# Antibody Fv design against a HicB-like antitoxin

The target is a HicB-like antitoxin domain-containing protein from a Bacillota toxin-antitoxin system.

Target sequence: MKDLEYYLQLRYAVRLCPLEDEEGGGWLAEVPLLPGCMADGEIPEDAVANLEDAKRAWIKTALELGLATAHINLT

Starting Fv, with VH and VL each numbered sequentially: VH: EVQLQQSGAELVKPGASVKLSCTSSGFPLYFAEIQWVKQRPEEGLEWIGRIRVLSKTTKYDPKFQGKATITVDTSSNTAYLQLNSLTSEDTALYYCTRLDLMTDVNKLYWGQGTLVTVSA VL: DIQMTQSPASLSASVGETVTITCRASGNVNGEVSWFQQKQGKSPQLLVYSASNLADGVPSRFSGSGSGTQYSLKINSLQPEDFGTYYCQHNSKNLYTFGGGTKLEIK

In silico complex, binder last:
């Protein structure tokens, strides 16, 4: 059975984008293969750190609900 | 089917605080974004802010920084809006919305609105 | 912060007419514009997202268009249920801003 630690070891691509001042500034980080898995931060390092927390929560919740486990398998 | 039920009307005095609730039925909130919108009588819509439930991160329109606090309790599928230091300018109808980020990003749900009246 | 300016503020039209409502952004919003309809006494409802995509269940007589700073909502062949107030919204991934609204009234 695949568990949380199995999926956390997978190397998901991360997208990191600056947010313009008109959009509140800072940085947005997201995992494109995990819909809705995103976080922001004032500097890139903070956005990436917050994204790791969001990814853990995303995968844990998806496993608990039995949802979208196919979405987290890399093809 | 997702439905949003908001708490009942509030009559409060200036200087007080109020906490409004927005309870979602149907699919659990985990992958949702909850927003709050203000509408004063005979006026347009103003975006207050939002919370992304998974990360519990919030963003606010600058004019509501310090005025509004958005929280969520996933065990009860309920989001909250707290408004502080109420004045007559806070008299308005307050809507919550739900956007599901994982399953249907083009489907946006609205609550029925909660009227807050600030009167001496 | 981006501001959204709608025009006209109010508009009178008859059933069967075609109307256009416009929304100007204070800066380039790259098509991140939504349109909402609010009937009197009701919650707003999403009509258009990403400038030109109709939300599920929205009749094809509604269409959105625009780019850069200029966006429009067009309603062909008005029906009685179309009267109400319309709002544009810039919805970036971070902040959201509504326009001032356009009240569409029956002539």

All structures and effects here come from comparing computed models, and none is measured.

Candidate 1. VH Ser55Ala, VL Ser92Asp and VL Asn94Trp are combined. VH Ser55 grazes target Met38 and Ala54, VL Ser92 contacts target Glu23, and VL Asn94 touches target Leu19 and hydrogen-bonds to the Glu23 backbone. The set is expected to hurt, so the starting design stays. No reliable pose emerges. Charge repulsion or the bulk of tryptophan could be responsible.

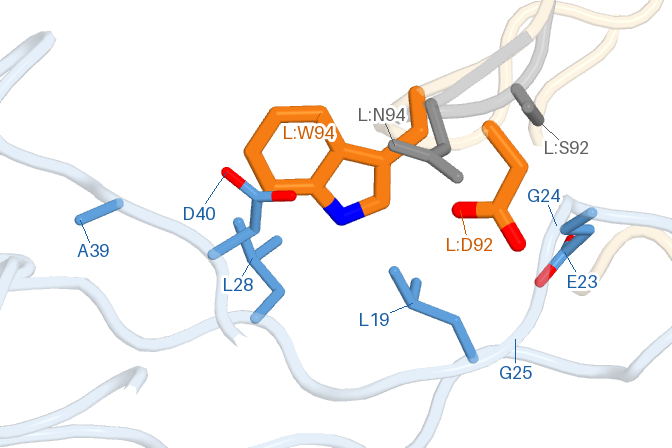
VL Asn94Trp and Ser92Asp near target Leu19, Glu23 and Asp40, with old side chains gray, new ones orange and target residues blue. Throughout, dashed lines are the polar contacts of just the one model drawn; the discussion ignores those that don't recur across predictions.

Candidate 2. VH Phe27Leu shrinks a CDR-H1 residue lying against target Leu67. Predicted binding is about the same, and the substitution is dropped. Leucine makes no lasting contact, suggesting that the ring contributes little.

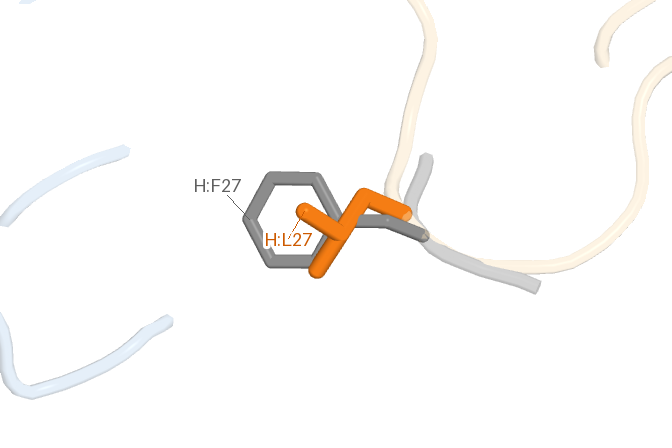
VH Phe27Leu, with the old binder overlaid on the new pose and no target residue near enough to draw.

Candidate 3. VL Ser92Gly removes a CDR-L3 side chain that rests on target Glu23. This candidate is predicted to bind more tightly and becomes the running best. Glycine only brushes Glu23, but VL Asn94 and Leu95 gain backbone hydrogen bonds to it. The extra room or flexibility may let the two loops settle together.

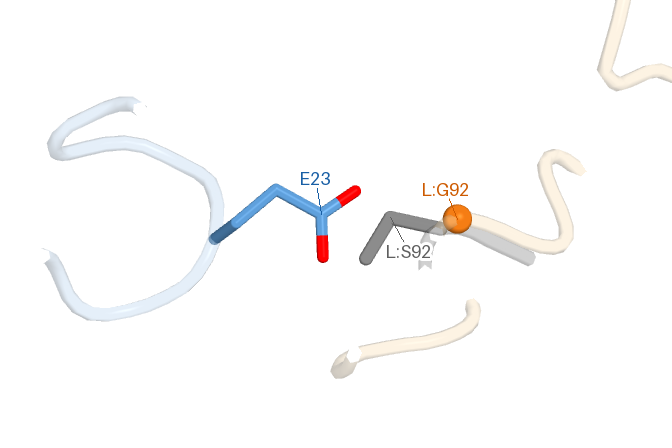
VL Ser92Gly beside target Glu23.

Candidate 4. VH Tyr30Asn replaces a CDR-H1 ring touching Thr61 on a target helix. The substitution is expected to help and is carried forward. Asparagine keeps that contact, and VH Pro28 now reaches target Leu65. A smaller residue probably lets the loop fit the helix better.

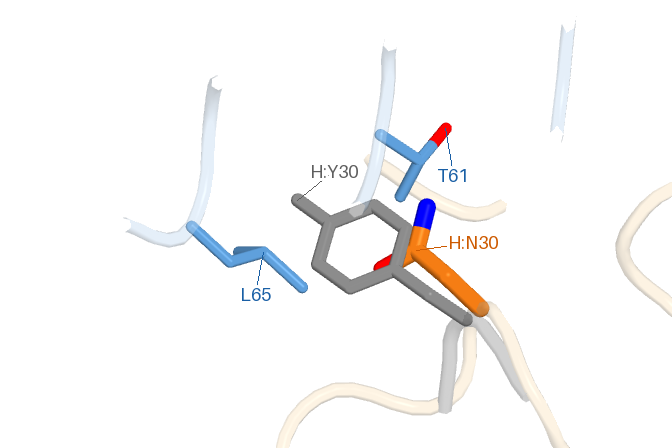
VH Tyr30Asn with target Thr61 and Leu65.

Candidate 5. VH Met102Phe alters a CDR-H3 residue nestled against target Trp58 and Leu67. Predicted binding hardly moves, so methionine stays. The ring adds contacts with target Pro35 and His71, perhaps offset by VH Pro28 leaving target Leu65.

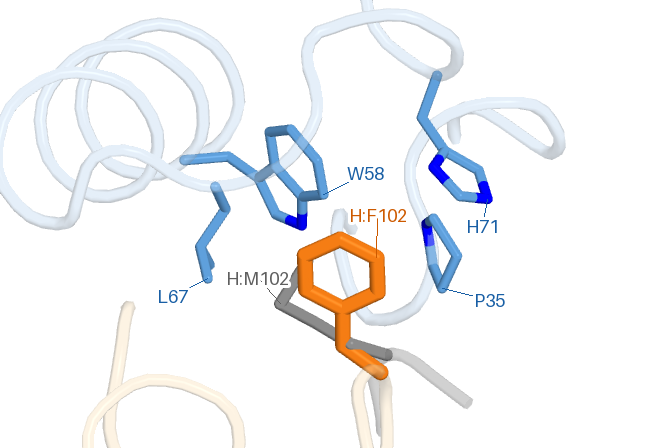
VH Met102Phe among target Pro35, Trp58, Leu67 and His71.

Candidate 6. VH Leu54Arg changes a CDR-H2 residue that sits on target Ala57 and Trp58. It is predicted to weaken binding sharply and is rejected. The complex has no dependable pose, plausibly because a long, charged side chain suits this nonpolar helix face poorly.

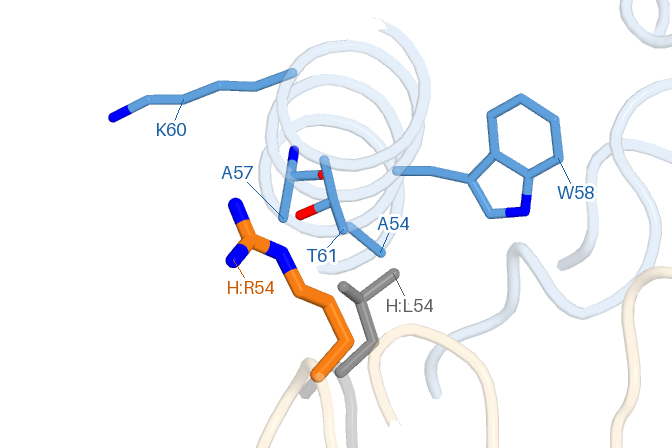
VH Leu54Arg overlaid on the earlier pose, near target Ala54, Ala57 and Trp58.

Candidate 7. VH Pro28Ala, VH Phe31Ile and VL His90Asn come together. VH Pro28 touches target Leu65, VH Phe31 covers target Trp58, Thr61 and Ala62, and VL His90 hydrogen-bonds to target Glu23. The candidate is predicted to bind more weakly and is set aside. The pose shifts, and none of the new residues holds a contact. Salt bridges gained from VH Arg50 and Arg52 to target Asp40 apparently cannot compensate.

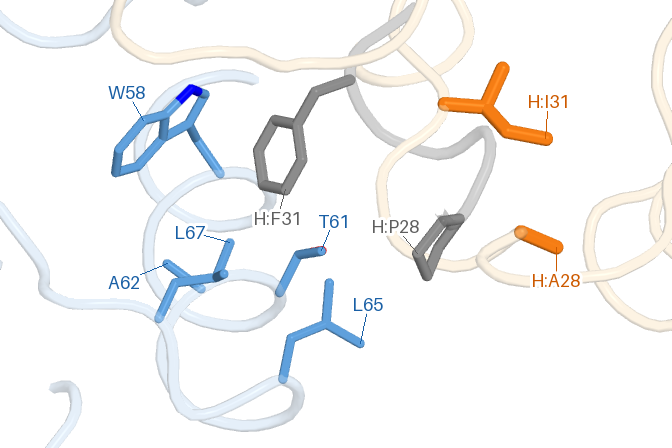
VH Phe31Ile and Pro28Ala by target Trp58, Thr61, Ala62 and Leu65.

Candidate 8. VH Leu54Asn puts a small, neutral amide in place of the leucine on target Ala57 and Trp58. This is expected to hurt badly, and leucine stays. No trustworthy pose is found. Since arginine fares similarly, the likely common cause is lost hydrophobic packing.

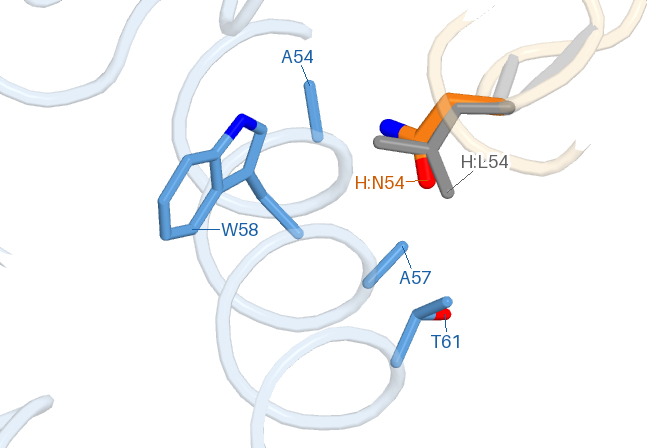
VH Leu54Asn overlaid on the earlier pose, near target Ala54, Ala57 and Trp58.

Candidate 9. VL receives Glu32Lys, Lys93Ile and Asn94Arg. VL Glu32 has no stable contact, VL Lys93 touches target Leu19 and Leu28, and VL Asn94 meets target Leu19 and Glu23, bonding to the latter's backbone. Together they are predicted to strengthen binding, giving a new running best. VL Lys32 pairs with Glu23, and VL Ile93 lies against Leu19, Glu23 and Leu28. VL Arg94 forms salt bridges with target Asp40 and Glu42 and hydrogen-bonds to the backbone of target Glu23 and Gly25. VH Arg50 and Arg52 also engage Asp40. Better charge matching to this acidic surface is a likely reason, though the substitutions are not separated here.

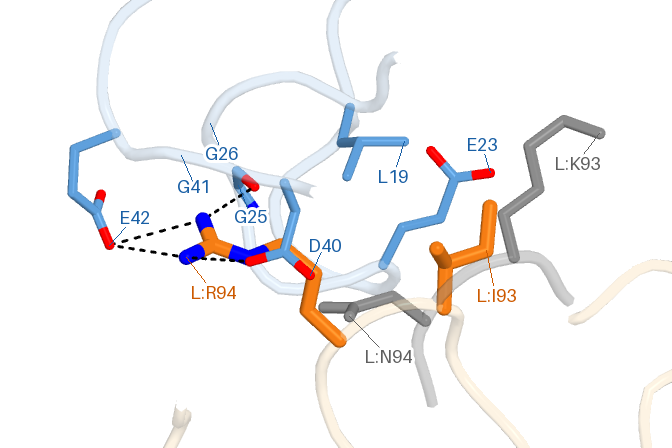
VL Asn94Arg and Lys93Ile with target Leu19, Glu23, Gly25, Asp40 and Glu42.

Candidate 10. VH Arg52Leu is paired with VL Leu95Val. The arginine forms a salt bridge with target Asp40, and VL Leu95 touches target Gly24. The pair is expected to help, and both are kept. VH Leu52 lies on the target strand at Met38 and Ala39, where VH Leu101 and Ser55 also gain contacts, while VL Val95 still meets Gly24. With other arginines already serving Asp40, nonpolar packing may be worth more here.

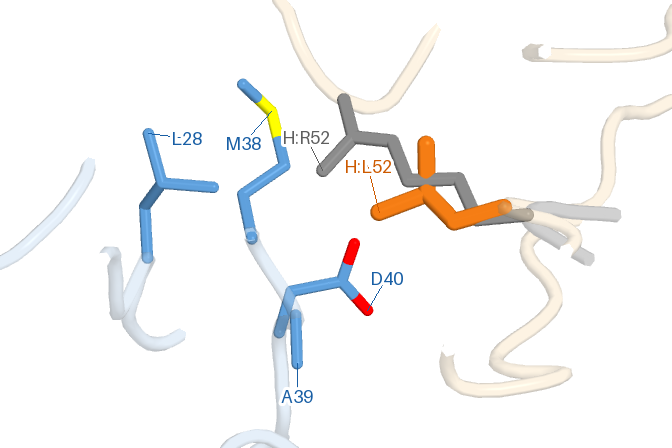
VH Arg52Leu by target Met38, Ala39 and Asp40.

Candidate 11. VH takes Pro28Leu, Leu52Arg and Thr57Lys. The old residues touch target Leu65, Met38 with Ala39, and Asn50, respectively. Binding is predicted to weaken greatly, so the running best stands. VH Leu28 keeps its contact and VH Arg52 regains target Asp40, but VH Lys57 only skims Asn50, and VH Ser55 leaves Ala39 and Asn50. Looser CDR-H2 packing may be the cause.

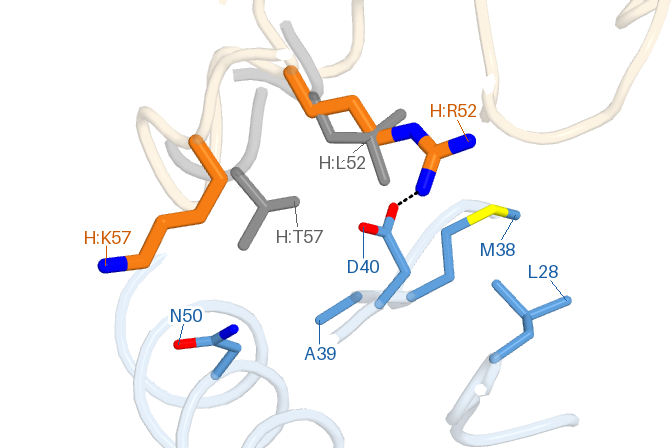
VH Leu52Arg and Thr57Lys near target Met38, Ala39, Asp40 and Asn50.

Candidate 12. VH Arg50Leu replaces a CDR-H2 residue that forms a salt bridge with target Asp40. The candidate is predicted to bind far more weakly and is discarded. No credible pose remains, which suggests that this charge pair anchors the interface.

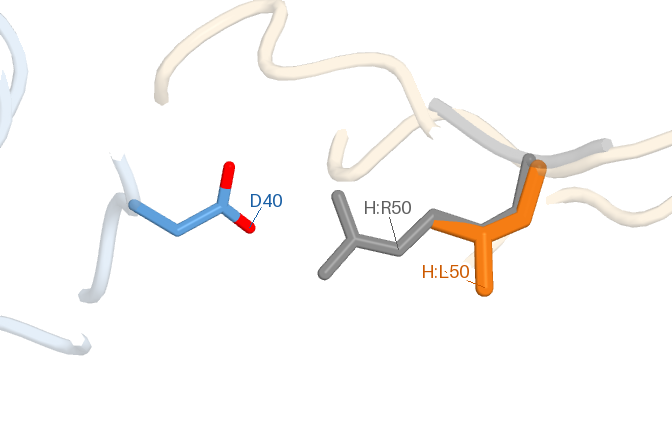
VH Arg50Leu overlaid on the earlier pose, beside target Asp40.

Candidate 13. VH Asn30Ser shortens a residue that now both touches and hydrogen-bonds to target Thr61. Little difference is expected, and asparagine is retained. Serine keeps the contact without the bond, so small size seems to matter more than the bond does.

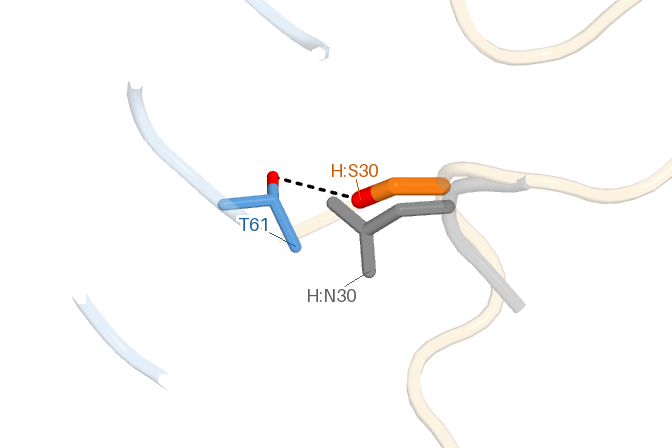
VH Asn30Ser beside target Thr61.

Candidate 14. VH Leu52Arg joins VL Val95Leu and VL Tyr96Arg. VH Leu52 covers target Met38 and Ala39, VL Val95 meets target Gly24, and VL Tyr96 has no regular partner. The combination is expected to hurt severely and is not kept. VH Arg52 touches Met38 and pairs with target Asp40, VL Leu95 stays on Gly24, and VL Arg96 finds no partner. VH Ser55 and Leu101 lose their strand contacts. As in candidate 11, arginine at VH 52 is a suspect, but it is never changed alone.

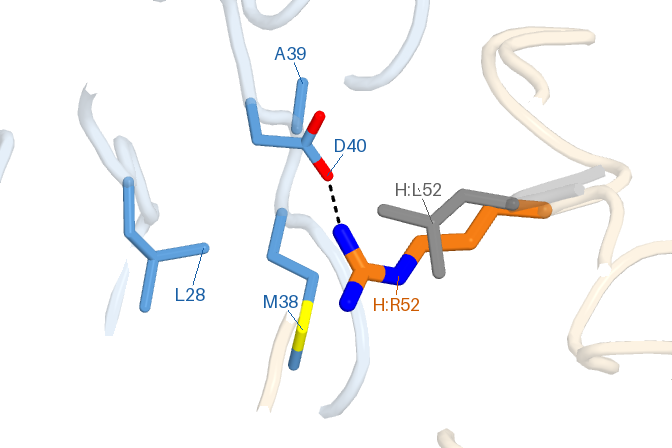
VH Leu52Arg with target Met38, Ala39 and Asp40.

Candidate 15. VH Met102Lys introduces a charge where methionine contacts target Pro35, Trp58 and Leu67. Predicted binding is essentially unchanged, and methionine remains. Lysine still reaches Pro35 and Trp58, presumably through its aliphatic stem. With phenylalanine also tolerated, the position looks permissive.

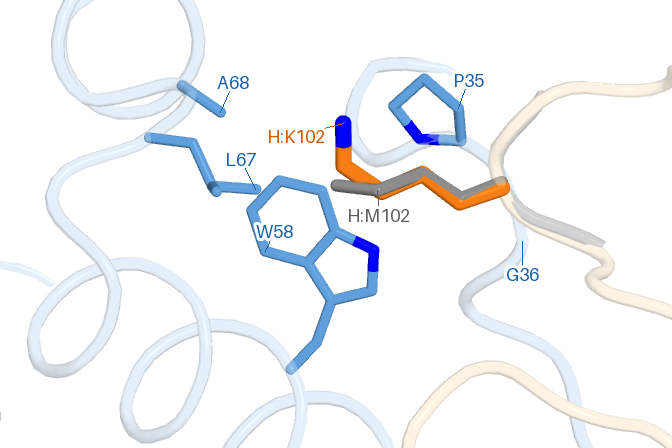
VH Met102Lys near target Pro35, Trp58 and Leu67.

Candidate 16. VL Arg94Asn reverts the residue that pairs with target Asp40 and Glu42 and grips the target loop from Leu19 to Gly25. It is predicted to weaken binding substantially, so arginine stays. Asparagine preserves the packing and backbone hydrogen bonds but loses the salt bridges, pointing to positive charge as the key feature.

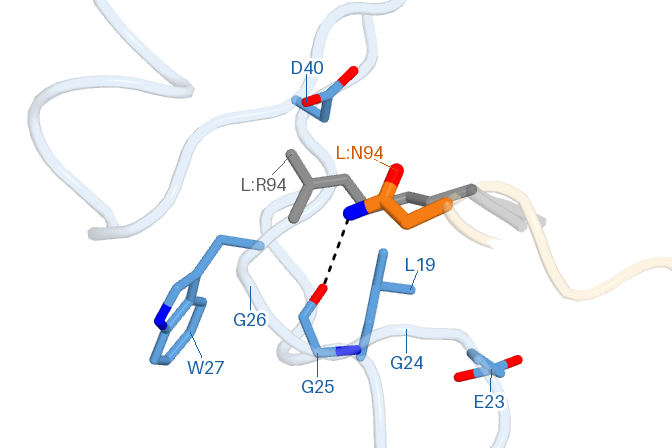
VL Arg94Asn among target Leu19, Glu23, Gly24, Gly25 and Asp40.

Candidate 17. VH Arg50Val, VH Ser55Asn and VL Val95Ser are made together. VH Arg50 pairs with target Asp40, VH Ser55 touches target Ala39 and Asn50, and VL Val95 rests on target Gly24. Much weaker binding is predicted, and none is adopted. The pose moves, VH Val50 and VL Ser95 have no firm contacts, and VH Asn55 merely grazes target Met38 and Ala54. Candidate 12 suggests that losing the arginine could be enough to explain this.

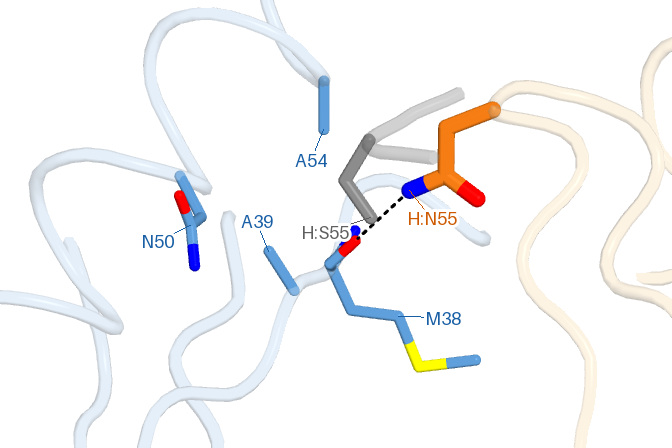
VH Ser55Asn near target Met38, Ala39, Asn50 and Ala54.

Candidate 18. VH Leu54Pro accompanies VH Leu101Ile and VL Gly92Ala. VH Leu54 spans target Ala54, Ala57 and Trp58, VH Leu101 touches target Gly36 and Met38, and VL Gly92 lightly contacts target Glu22 through Gly24. The set is expected to hurt heavily and is rejected. VH Pro54 retains only Ala54, VH Ile101 retains only Gly36, and VL Ala92 presses on Glu23. Reduced hydrophobic coverage is a plausible cause, although no substitution is isolated.

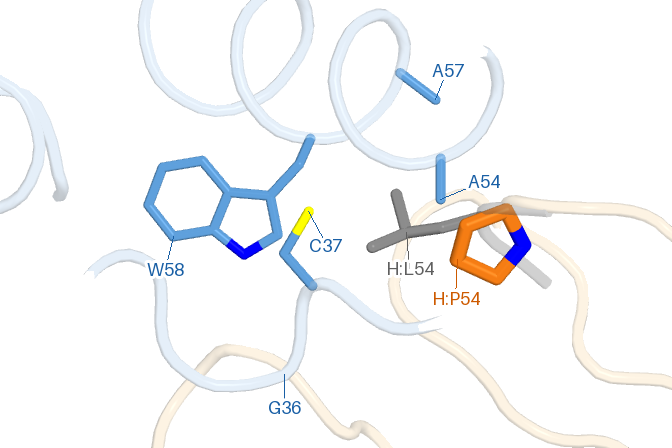
VH Leu54Pro near target Ala54, Ala57 and Trp58.

The overall best is candidate 10, which has a confidently modelled interface and is predicted to bind far more tightly than the starting design. It carries VH Tyr30Asn and Arg52Leu, plus VL Glu32Lys, Ser92Gly, Lys93Ile, Asn94Arg and Leu95Val.

Final sequence: VH: EVQLQQSGAELVKPGASVKLSCTSSGFPLNFAEIQWVKQRPEEGLEWIGRILVLSKTTKYDPKFQGKATITVDTSSNTAYLQLNSLTSEDTALYYCTRLDLMTDVNKLYWGQGTLVTVSA VL: DIQMTQSPASLSASVGETVTITCRASGNVNGKVSWFQQKQGKSPQLLVYSASNLADGVPSRFSGSGSGTQYSLKINSLQPEDFGTYYCQHNGIRVYTFGGGTKLEIK

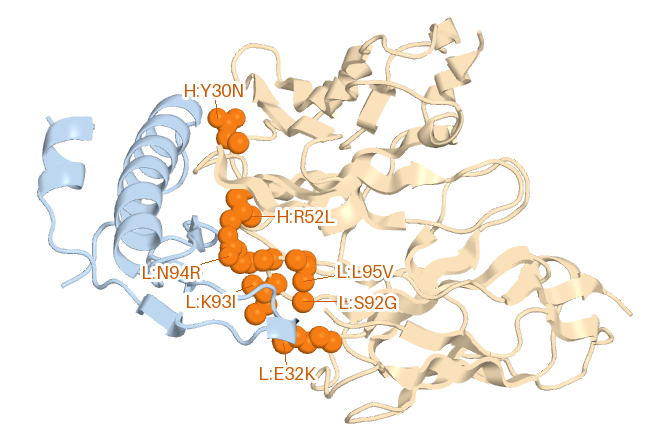
The final complex, with the target pale blue, the binder pale orange and side chains that differ from the start as orange spheres.

The predictions favor well-placed positive charge next to hydrophobic packing. Arginine at VH 50 and VL 94 serves target Asp40, with VL 94 also reaching target Glu42, and leucine at VH 54 covers the target helix at Ala54, Ala57 and Trp58. These positions have the strongest support, since single substitutions at each are predicted to weaken binding sharply.

Around them, the models prefer glycine at VL 92 beside target Glu23 and a small residue such as asparagine or serine at VH 30 beside target Thr61. Leucine at VH 52 on target Met38 and Ala39, phenylalanine at VH 31 on target Trp58, and lysine, isoleucine and valine at VL 32, 93 and 95 also look useful, though the evidence comes only from combined substitutions. VH 27 and VH 102 tolerate the changes tried.

The predictions argue against neutralizing either anchoring arginine or putting a polar residue at VH 54. They also caution against adding positive charge indiscriminately, since arginine at VH 52 gains a salt bridge yet appears to cost packing on the target strand.